Researcher: How does a binder grip a site where oily side chains lie among charged ones, across helices, strands and loops? The target is a bacterial nucleotidyltransferase domain-containing protein, and the binder is a nanobody, numbered sequentially rather than by an antibody scheme.

Target sequence: MTMLIQVDEHLATQEITPELLDYIVQKIVREINPQKIILFGSRARGDFRPDSDIDLFIVYDGEEPNRTVLRRLGHLLWGYPFGVDMIVNKPEQVRQNLEGRNPLYLYHIFQDGMVLYERR

Starting nanobody: EVQLVESGGGLVQPGGSLRLSCVGSGRNVSLMPRGWYRQAPGQEPEFLARISFPGTTEYADSVKGRFTISRDLAKSTVYLQMDYLKPEDTAVYYCNAEQPLSGFDAWGQGTQVTVSS

The two are predicted to dock like this:
């Protein structure tokens, strides 16, 4: 970690508000132009504690490897007072996991989740 | 658990303006797409406008250019600015909150708008 990296003051908070979520979503959209962003986990269900992570599921249909995309997003979003966990999938991965009836996809993401962004 | 309360209706002359408010409460209401609908006596409900969490708006052709949807995320409130009102805009106006993945909708009780000379 370098001490020369500029801090995004909008992210320097422990309070997870709809405004913070909107700002995070816009920052992700500008960085990688994803197809869809879904909030899941305790914050989507409404059973979170104040220190619960923000769980984001990101559908990315671009050409970069998902690990590269995740690393880029981590440079933007990790290291702030809130916790954020991100899963990046290509659309084909989403299709395969739904057809395979993966419970994480069927229930926690695509049933309990809240769509925060979807490309037109 | 999600509750919505409309306000701002009333009697207005043709050509006038009104601003409706829809205050939401309950789990995640600020993250839900919010919309406005209206229903006049003897008519089917009519979609007017919708705003999604990212801020994308959609309008029915019948009101495009006269009605503007907006919101205040901090207050969980959605607004409908209605300009150049006509007698045919007379109706009860309802707001809703949608959760597309589960298909759940919440509705307010409505506020009356009457446009009459």
């Amino acid at each position: 970690m370098t001490m020369l990296i500029q801090v995004d003051e909008h992210l320097a908070t422990q309070e997870i508000t709809p405004e913070l979520l909107d700002y995070i979503v816009q920052k992700i959209v500008r960085e990688i132009n994803p197809q869809k962003i879904i909030l899941f986990g305790s914050r989507a269900r409404g059973d979170f504690r104040p220190d619960s992570d923000i769980d984001l599921f990101i559908v990315y249909d671009g050409e970069e490897p998902n690990r590269t995309v995740l690393r880029r997003l981590g440079h933007l979003l990790w290291g702030y007072p809130f916790g954020v966990d991100m899963i990046v999938n290509k659309p084909e991965q989403v299709r395969q996991n739904l057809e395979g009836r993966n419970p994480l996809y069927l229930y926690h993401i695509f049933q309990d989740g809240m769509v925060l962004y979807e490309r037109r | 658990e999600v509750q919505l309360v409309e306000s701002g209706g009333g009697l207005v002359q043709p050509g006038g303006s009104l601003r409706l408010s829809c205050v939401g409460s309950g789990r995640n209401v600020s993250l839900m797409p919010r919309g406005w609908y209206r229903q006049a006596p003897g008519q089917e409900p009519e979609f007017l406008a919708r705003i999604s969490f990212p801020g994308t708006t959609e309008y029915a052709d019948s009101v495009k250019g006269r009605f503007t949807i907006s919101r205040d995320l901090a207050k969980s409130t959605v607004y409908l600015q209605m300009d150049y009102l006509k007698p045919e805009d007379t109706a009860v106006y309802y707001c809703n909150a949608e959760q597309p993945l589960s298909g759940f909708d919440a509705w307010g009780q409505g506020t009356q708008v009457t446009v009459s000379s």

Modeller: It has to cover nonpolar surface without stranding polar groups. All structures and binding effects here are computed, not measured. Initially, the nanobody's Leu31 and Phe53 share the target's Pro18, Leu21 and Leu116. Its Arg27 and Asn28 hydrogen-bond to target backbone from Arg43 to Arg45, and its Leu101 lies against the target's Phe110, Gly113 and Val115.

Researcher: With that design as the reference, what does Q99N+S102N do in CDR3?

Modeller: It is predicted to bind better and becomes the reference. Gln99 and Ser102 only graze the target, whereas Asn99 hydrogen-bonds to the backbone of its Gly113, and Asn102 rests on its Gln111 and bonds to that backbone. The short amides seem well placed for these groups, though their contributions cannot be separated.

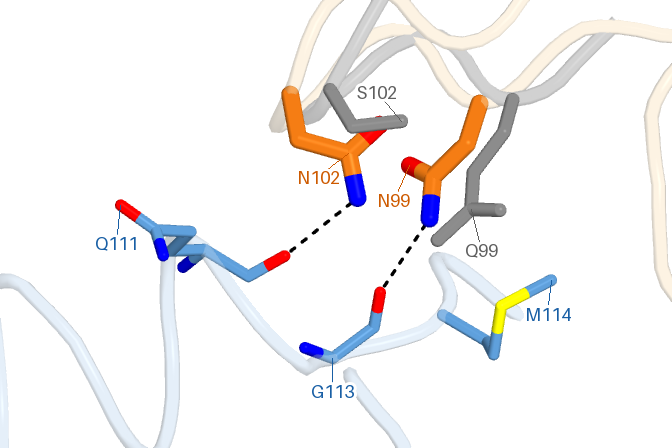
Q99N+S102N near the target's Gln111, Gly113 and Met114, with old side chains gray, new ones orange and target residues blue. Dashes in these pictures mark polar contacts in a single prediction; a bond that most other predictions lack is treated as absent in the text.

Researcher: What about L101V, between those asparagines?

Modeller: The predicted effect is strongly negative, with no reliable pose. Leu101 reaches the target's Ile38, Phe110, Gly113 and Val115. Valine is shorter and branches next to the backbone, which may suit this spot poorly.

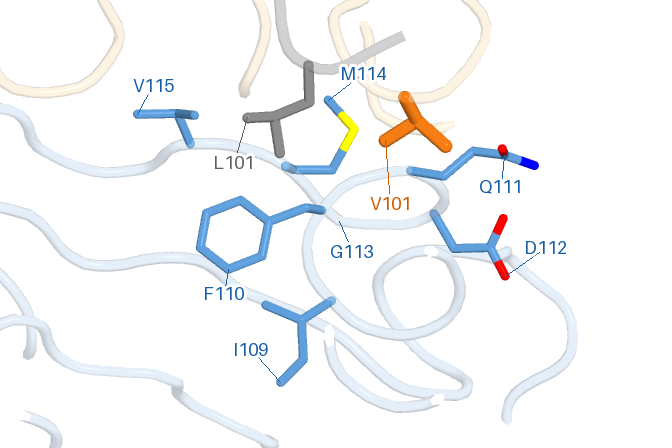
L101V laid onto the earlier pose, beside the target's Phe110, Gly113 and Val115.

Researcher: And P54I, in CDR2?

Modeller: This mutant outperforms in silico and is the new reference. Pro54 touches the target's Leu116 and Tyr117. Ile54 keeps Tyr117 and trades Leu116 for Val25, so the larger hydrocarbon probably bridges helix and strand more effectively.

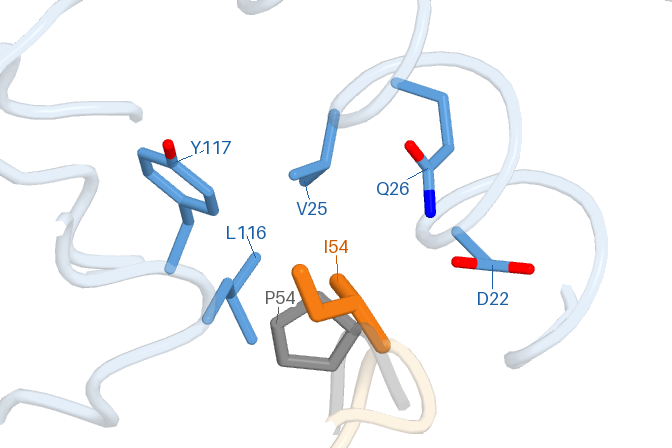
P54I with the target's Val25, Leu116 and Tyr117.

Researcher: How does S30V+F53Y fare?

Modeller: It is predicted to bind far worse, and its placement is uncertain. In the reference, CDR1's Ser30 meets the target's Pro18, while CDR2's Phe53 covers Pro18, Leu21, Asp22 and Leu116. A tyrosine hydroxyl could be costly to bury there, but valine's added bulk might also be responsible.

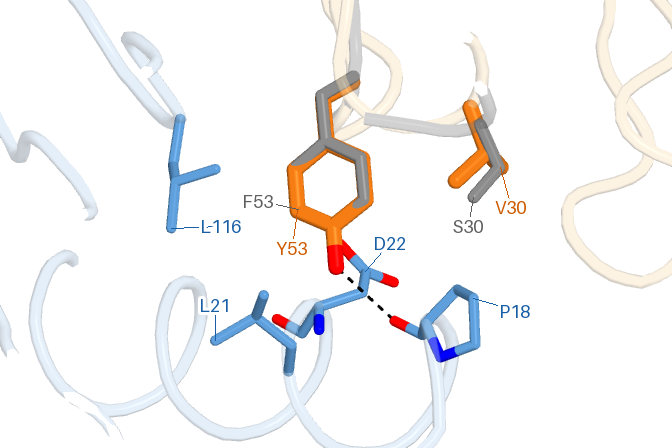
S30V+F53Y beside the target's Pro18, Leu21, Asp22 and Leu116.

Researcher: What happens with S30A+L101A+D105E?

Modeller: It underperforms in silico. Ala30 still touches the target's Pro18, and CDR3 position 105 has no lasting contact with either acid. Ala101 retains only the target's Phe110, while the binder's Asn99 gains Met114 and a hydrogen bond to Val115's backbone, and its Pro100 settles against Val115. These gains may not repay the lost leucine packing, but no edit is isolated.

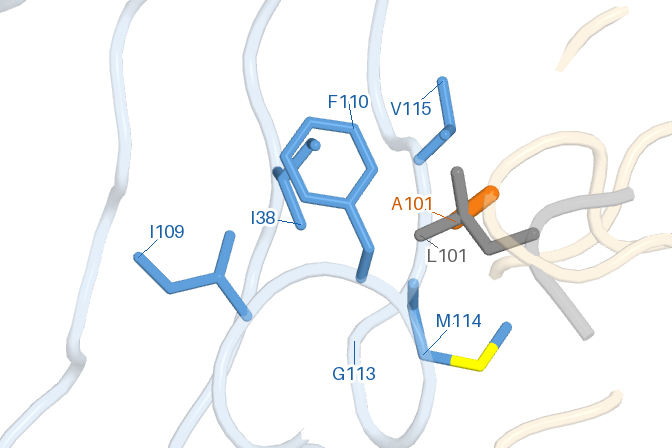
L101A near the target's Ile38, Phe110 and Val115.

Researcher: And L31I+F53L, in CDR1 and CDR2?

Modeller: The pair is computed to be highly unfavorable. Ile31 adds the target's Pro18 and Met114 to Leu21 and Leu116, while Leu53 loses Pro18. Elsewhere, the target's Arg120 gains a salt bridge with the binder's Glu58 but also lies near its like-charged Arg50. The contacts do not readily explain so large a drop; the shapes of leucine and the aromatic ring may matter.

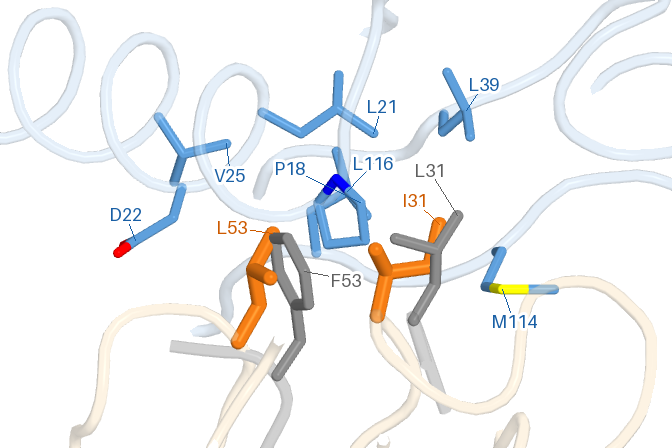
L31I+F53L among the target's Pro18, Leu21, Met114 and Leu116.

Researcher: What does T56E+P100S+L101A give?

Modeller: The predicted effect is positive, and all three edits carry forward. Pro100 only brushes the target's Val115, whereas Ser100 hydrogen-bonds to its Glu118. Ala101 again keeps just Phe110, and Asn99 again gains Met114 and the Val115 backbone bond. CDR2's Glu56 merely skims the target's Tyr117 and Arg120. The binder's Ile54 also picks up Gln26, though its Asn28 loses the Arg43 bond and its Leu73 leaves Pro18. Plausibly alanine lets the loop approach the strand and serine makes that worthwhile.

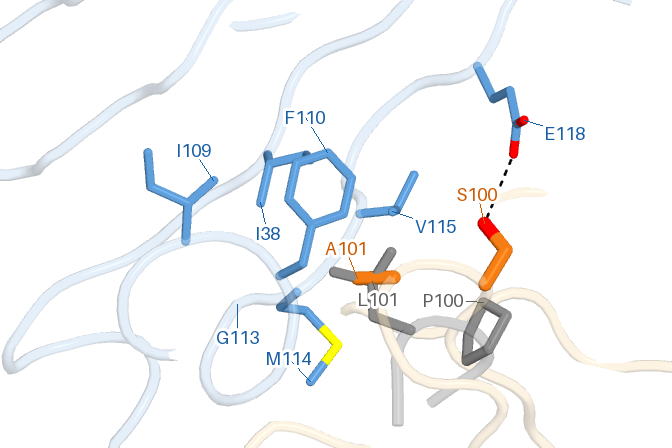
P100S+L101A with the target's Phe110, Val115 and Glu118.

Researcher: How about F53Y+A101I?

Modeller: It underperforms badly in silico, yielding no trustworthy pose. The edits disturb both Phe53's seat around the target's Leu21 and Ala101's contact with its Phe110. Tyr53 and a beta-branched residue at 101 each appear in an earlier steep decline, so either could be the cause.

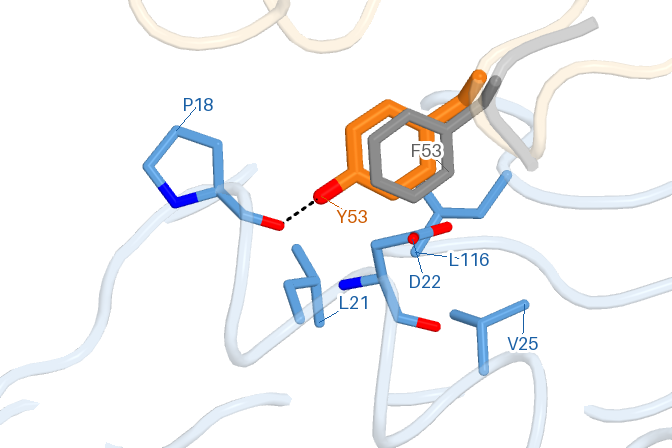
F53Y near the target's Pro18, Leu21, Asp22 and Leu116.

Researcher: And S30A+S52T?

Modeller: That mutant is predicted to bind better and takes over as the reference. Ala30 touches the target's Pro18 as serine does, and CDR2 position 52 makes no persistent contact either way. Framework Leu73 regains Pro18, while Asn28 loses the target's Met114. A methyl may suit the proline ring better than a hydroxyl, or threonine may steady its loop; the contacts leave this open.

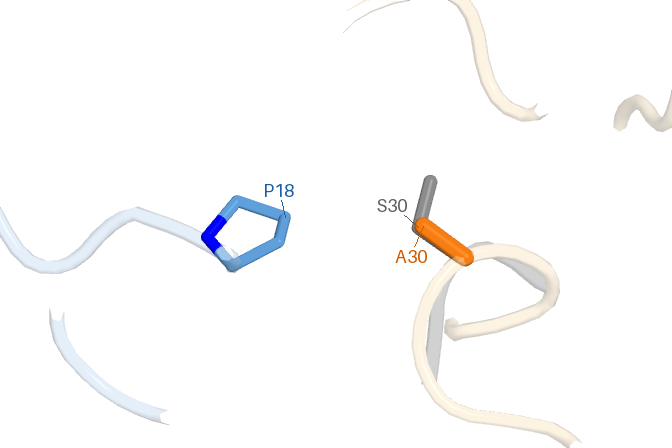
S30A beside the target's Pro18.

Researcher: What is the effect of M32L+E56W?

Modeller: It is computed to be unfavorable. In CDR1, Leu32 keeps methionine's contact with the target's Met114, which Asn28 also regains. Trp56 lies against the target's Tyr117 and Arg120, where glutamate hardly engages. The added contacts do not explain the decline, though losing an acid near an arginine, or methionine's flexibility, might.

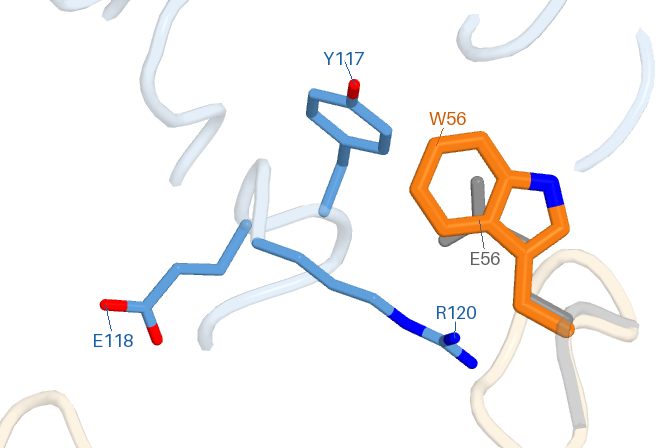
E56W by the target's Tyr117, Glu118 and Arg120.

Researcher: What about N28I, in CDR1?

Modeller: Predicted binding is much worse. Asn28 hydrogen-bonds to the backbone of the target's Arg43 and Ala44, which an isoleucine side chain cannot do; it leans on Met114 instead. The binder's Arg27 shifts from Arg45 to the backbone of Gly46 and Phe48, and its Leu31 loses Met114. The amide appears to anchor this loop.

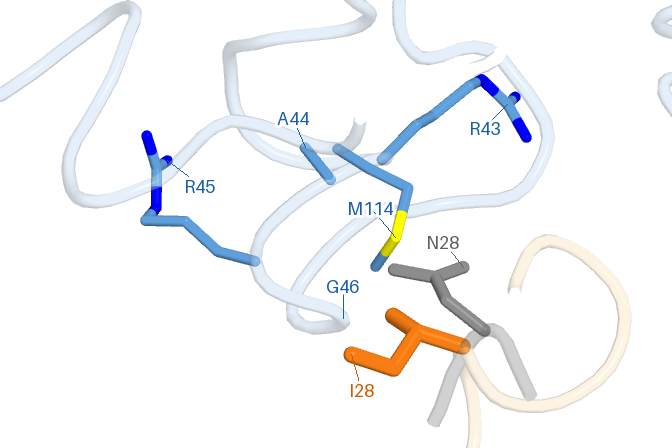
N28I with the target's Arg43, Ala44, Arg45 and Met114.

Researcher: And A101L, restoring the original residue?

Modeller: The predicted effect is negative. Leu101 spreads beyond the target's Phe110 to Ile38, Gly113, Met114 and Val115, but the binder loses the hydrogen bonds from Asn99 to Val115 and from Ser100 to Glu118. With Ser100 present, those bonds seem worth more than the extra packing.

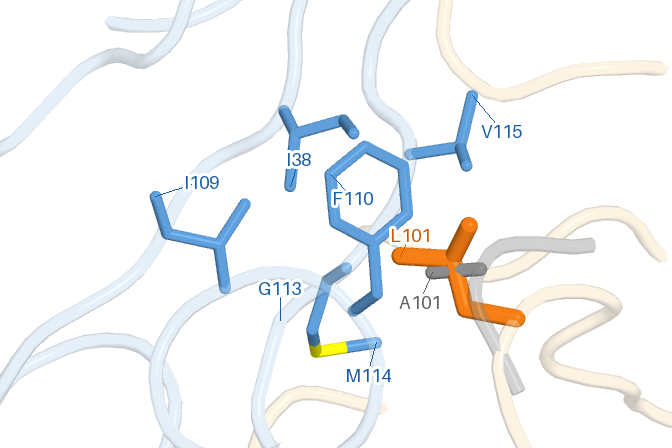
A101L among the target's Ile38, Phe110, Met114 and Val115.

Researcher: What does R27Q do in CDR1?

Modeller: It is computed to be roughly neutral, so the reference keeps arginine. Gln27 stays against the target's Gly46 but gives up both the packing and the backbone bond at Arg45. Those contacts apparently contribute little on balance.

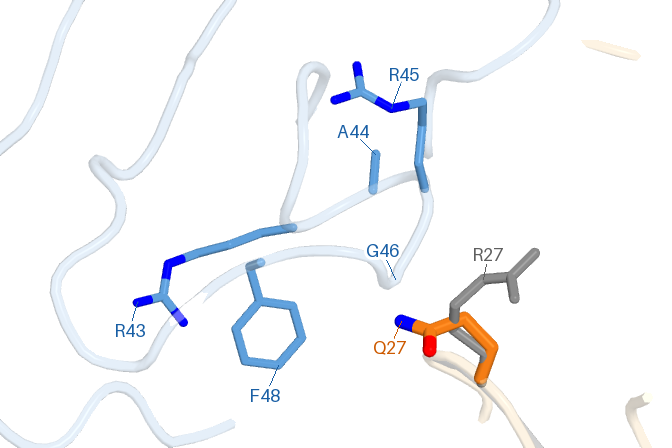
R27Q near the target's Arg45 and Gly46.

Researcher: How does I54V+A101V compare?

Modeller: It underperforms by a wide margin in silico. Val54 keeps the target's Val25 and Tyr117, exchanging packing on Gln26 for a hydrogen bond through the backbone. Val101 adds the target's Gln111, Gly113 and Val115, but the same two CDR3 hydrogen bonds vanish, and Leu31 loses Met114. That echoes the leucine result and points to position 101, without clearing Val54.

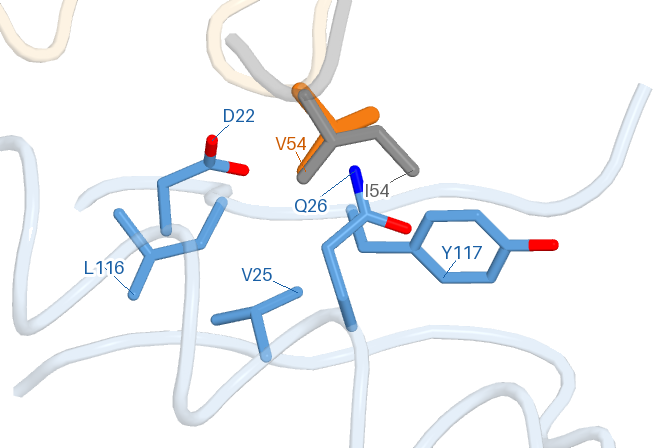
I54V beside the target's Val25, Gln26 and Tyr117.

Researcher: And F53T+I54V?

Modeller: The predicted effect is severely negative, with no dependable binding geometry. Both CDR2 side chains shrink, where the originals together span the target's Pro18 to Gln26 helix and its Leu116 and Tyr117. Replacing a broad ring with small, polar threonine probably leaves nonpolar surface uncovered, though valine may contribute.

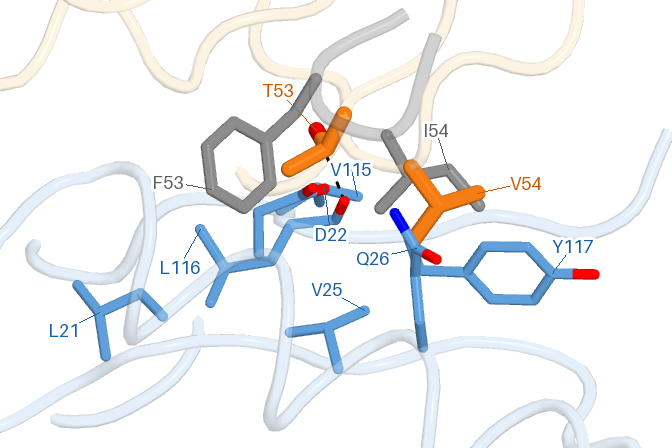
F53T+I54V with the target's Leu21, Val25, Leu116 and Tyr117.

Researcher: What about L31W+T52W+E58A?

Modeller: It is computed to be very unfavorable, and no convincing pose emerges. Leu31 fits among the target's Pro18, Leu21, Met114 and Leu116, where tryptophan may be too large. Thr52 has no stable target contact, but a big ring there could distort CDR2. Glu58 only grazes the target's Arg120. The causes cannot be separated.

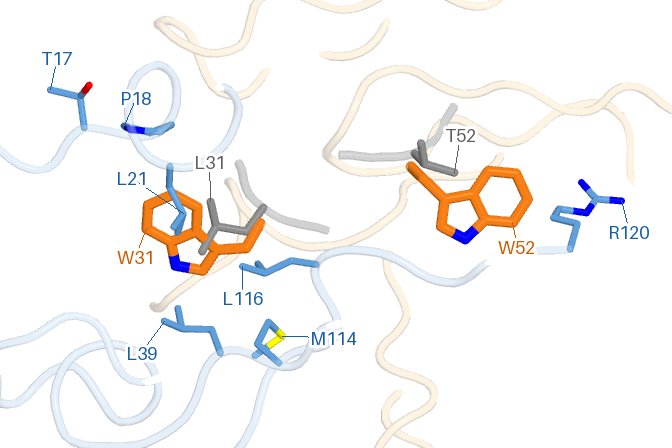
L31W+T52W near the target's Pro18, Leu21, Met114 and Leu116.

Researcher: Which design is best overall?

Modeller: The one carrying S30A+S52T+P54I+T56E+Q99N+P100S+L101A+S102N. It is predicted to bind far better than the start, with a confidently modelled interface.

Final nanobody: EVQLVESGGGLVQPGGSLRLSCVGSGRNVALMPRGWYRQAPGQEPEFLARITFIGETEYADSVKGRFTISRDLAKSTVYLQMDYLKPEDTAVYYCNAENSANGFDAWGQGTQVTVSS

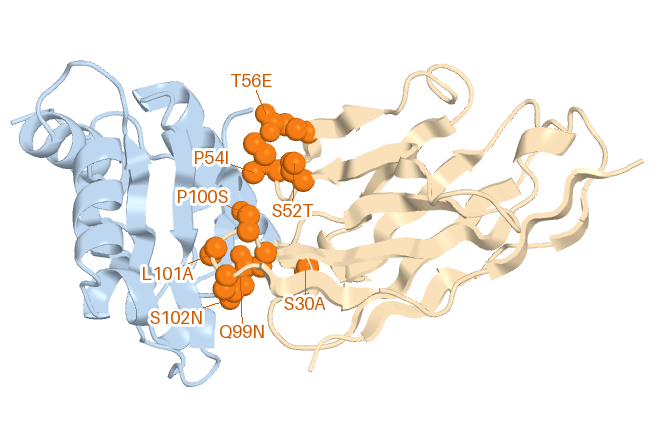
The whole final complex, with the target pale blue, the binder pale orange and side chains that differ from the start as orange spheres.

Researcher: So what does this target want from a binder?

Modeller: The predictions favor a fitted hydrophobic core flanked by short polar side chains. The binder's Leu31 and Phe53 cover the target's Pro18, Leu21 and Leu116, and its Ile54 extends the patch to Val25 and Tyr117. On one flank, its Asn28 bonds to the backbone of Arg43 and Ala44, while position 27 tolerates glutamine. In CDR3, Asn99 and Asn102 bond to target backbone and Ser100 to Glu118, helped by a small Ala101. The framework adds a modelled salt bridge from Arg71 to the target's Asp22, whose value is untested.

The predictions disfavor isoleucine at 28, beta-branching at 101, and leucine there once Ser100 is present. Every mutant replacing Leu31 or Phe53 also fares far worse in silico, though always with other edits, so both are best retained. Extra packing is a poor trade here when it displaces the anchoring hydrogen bonds.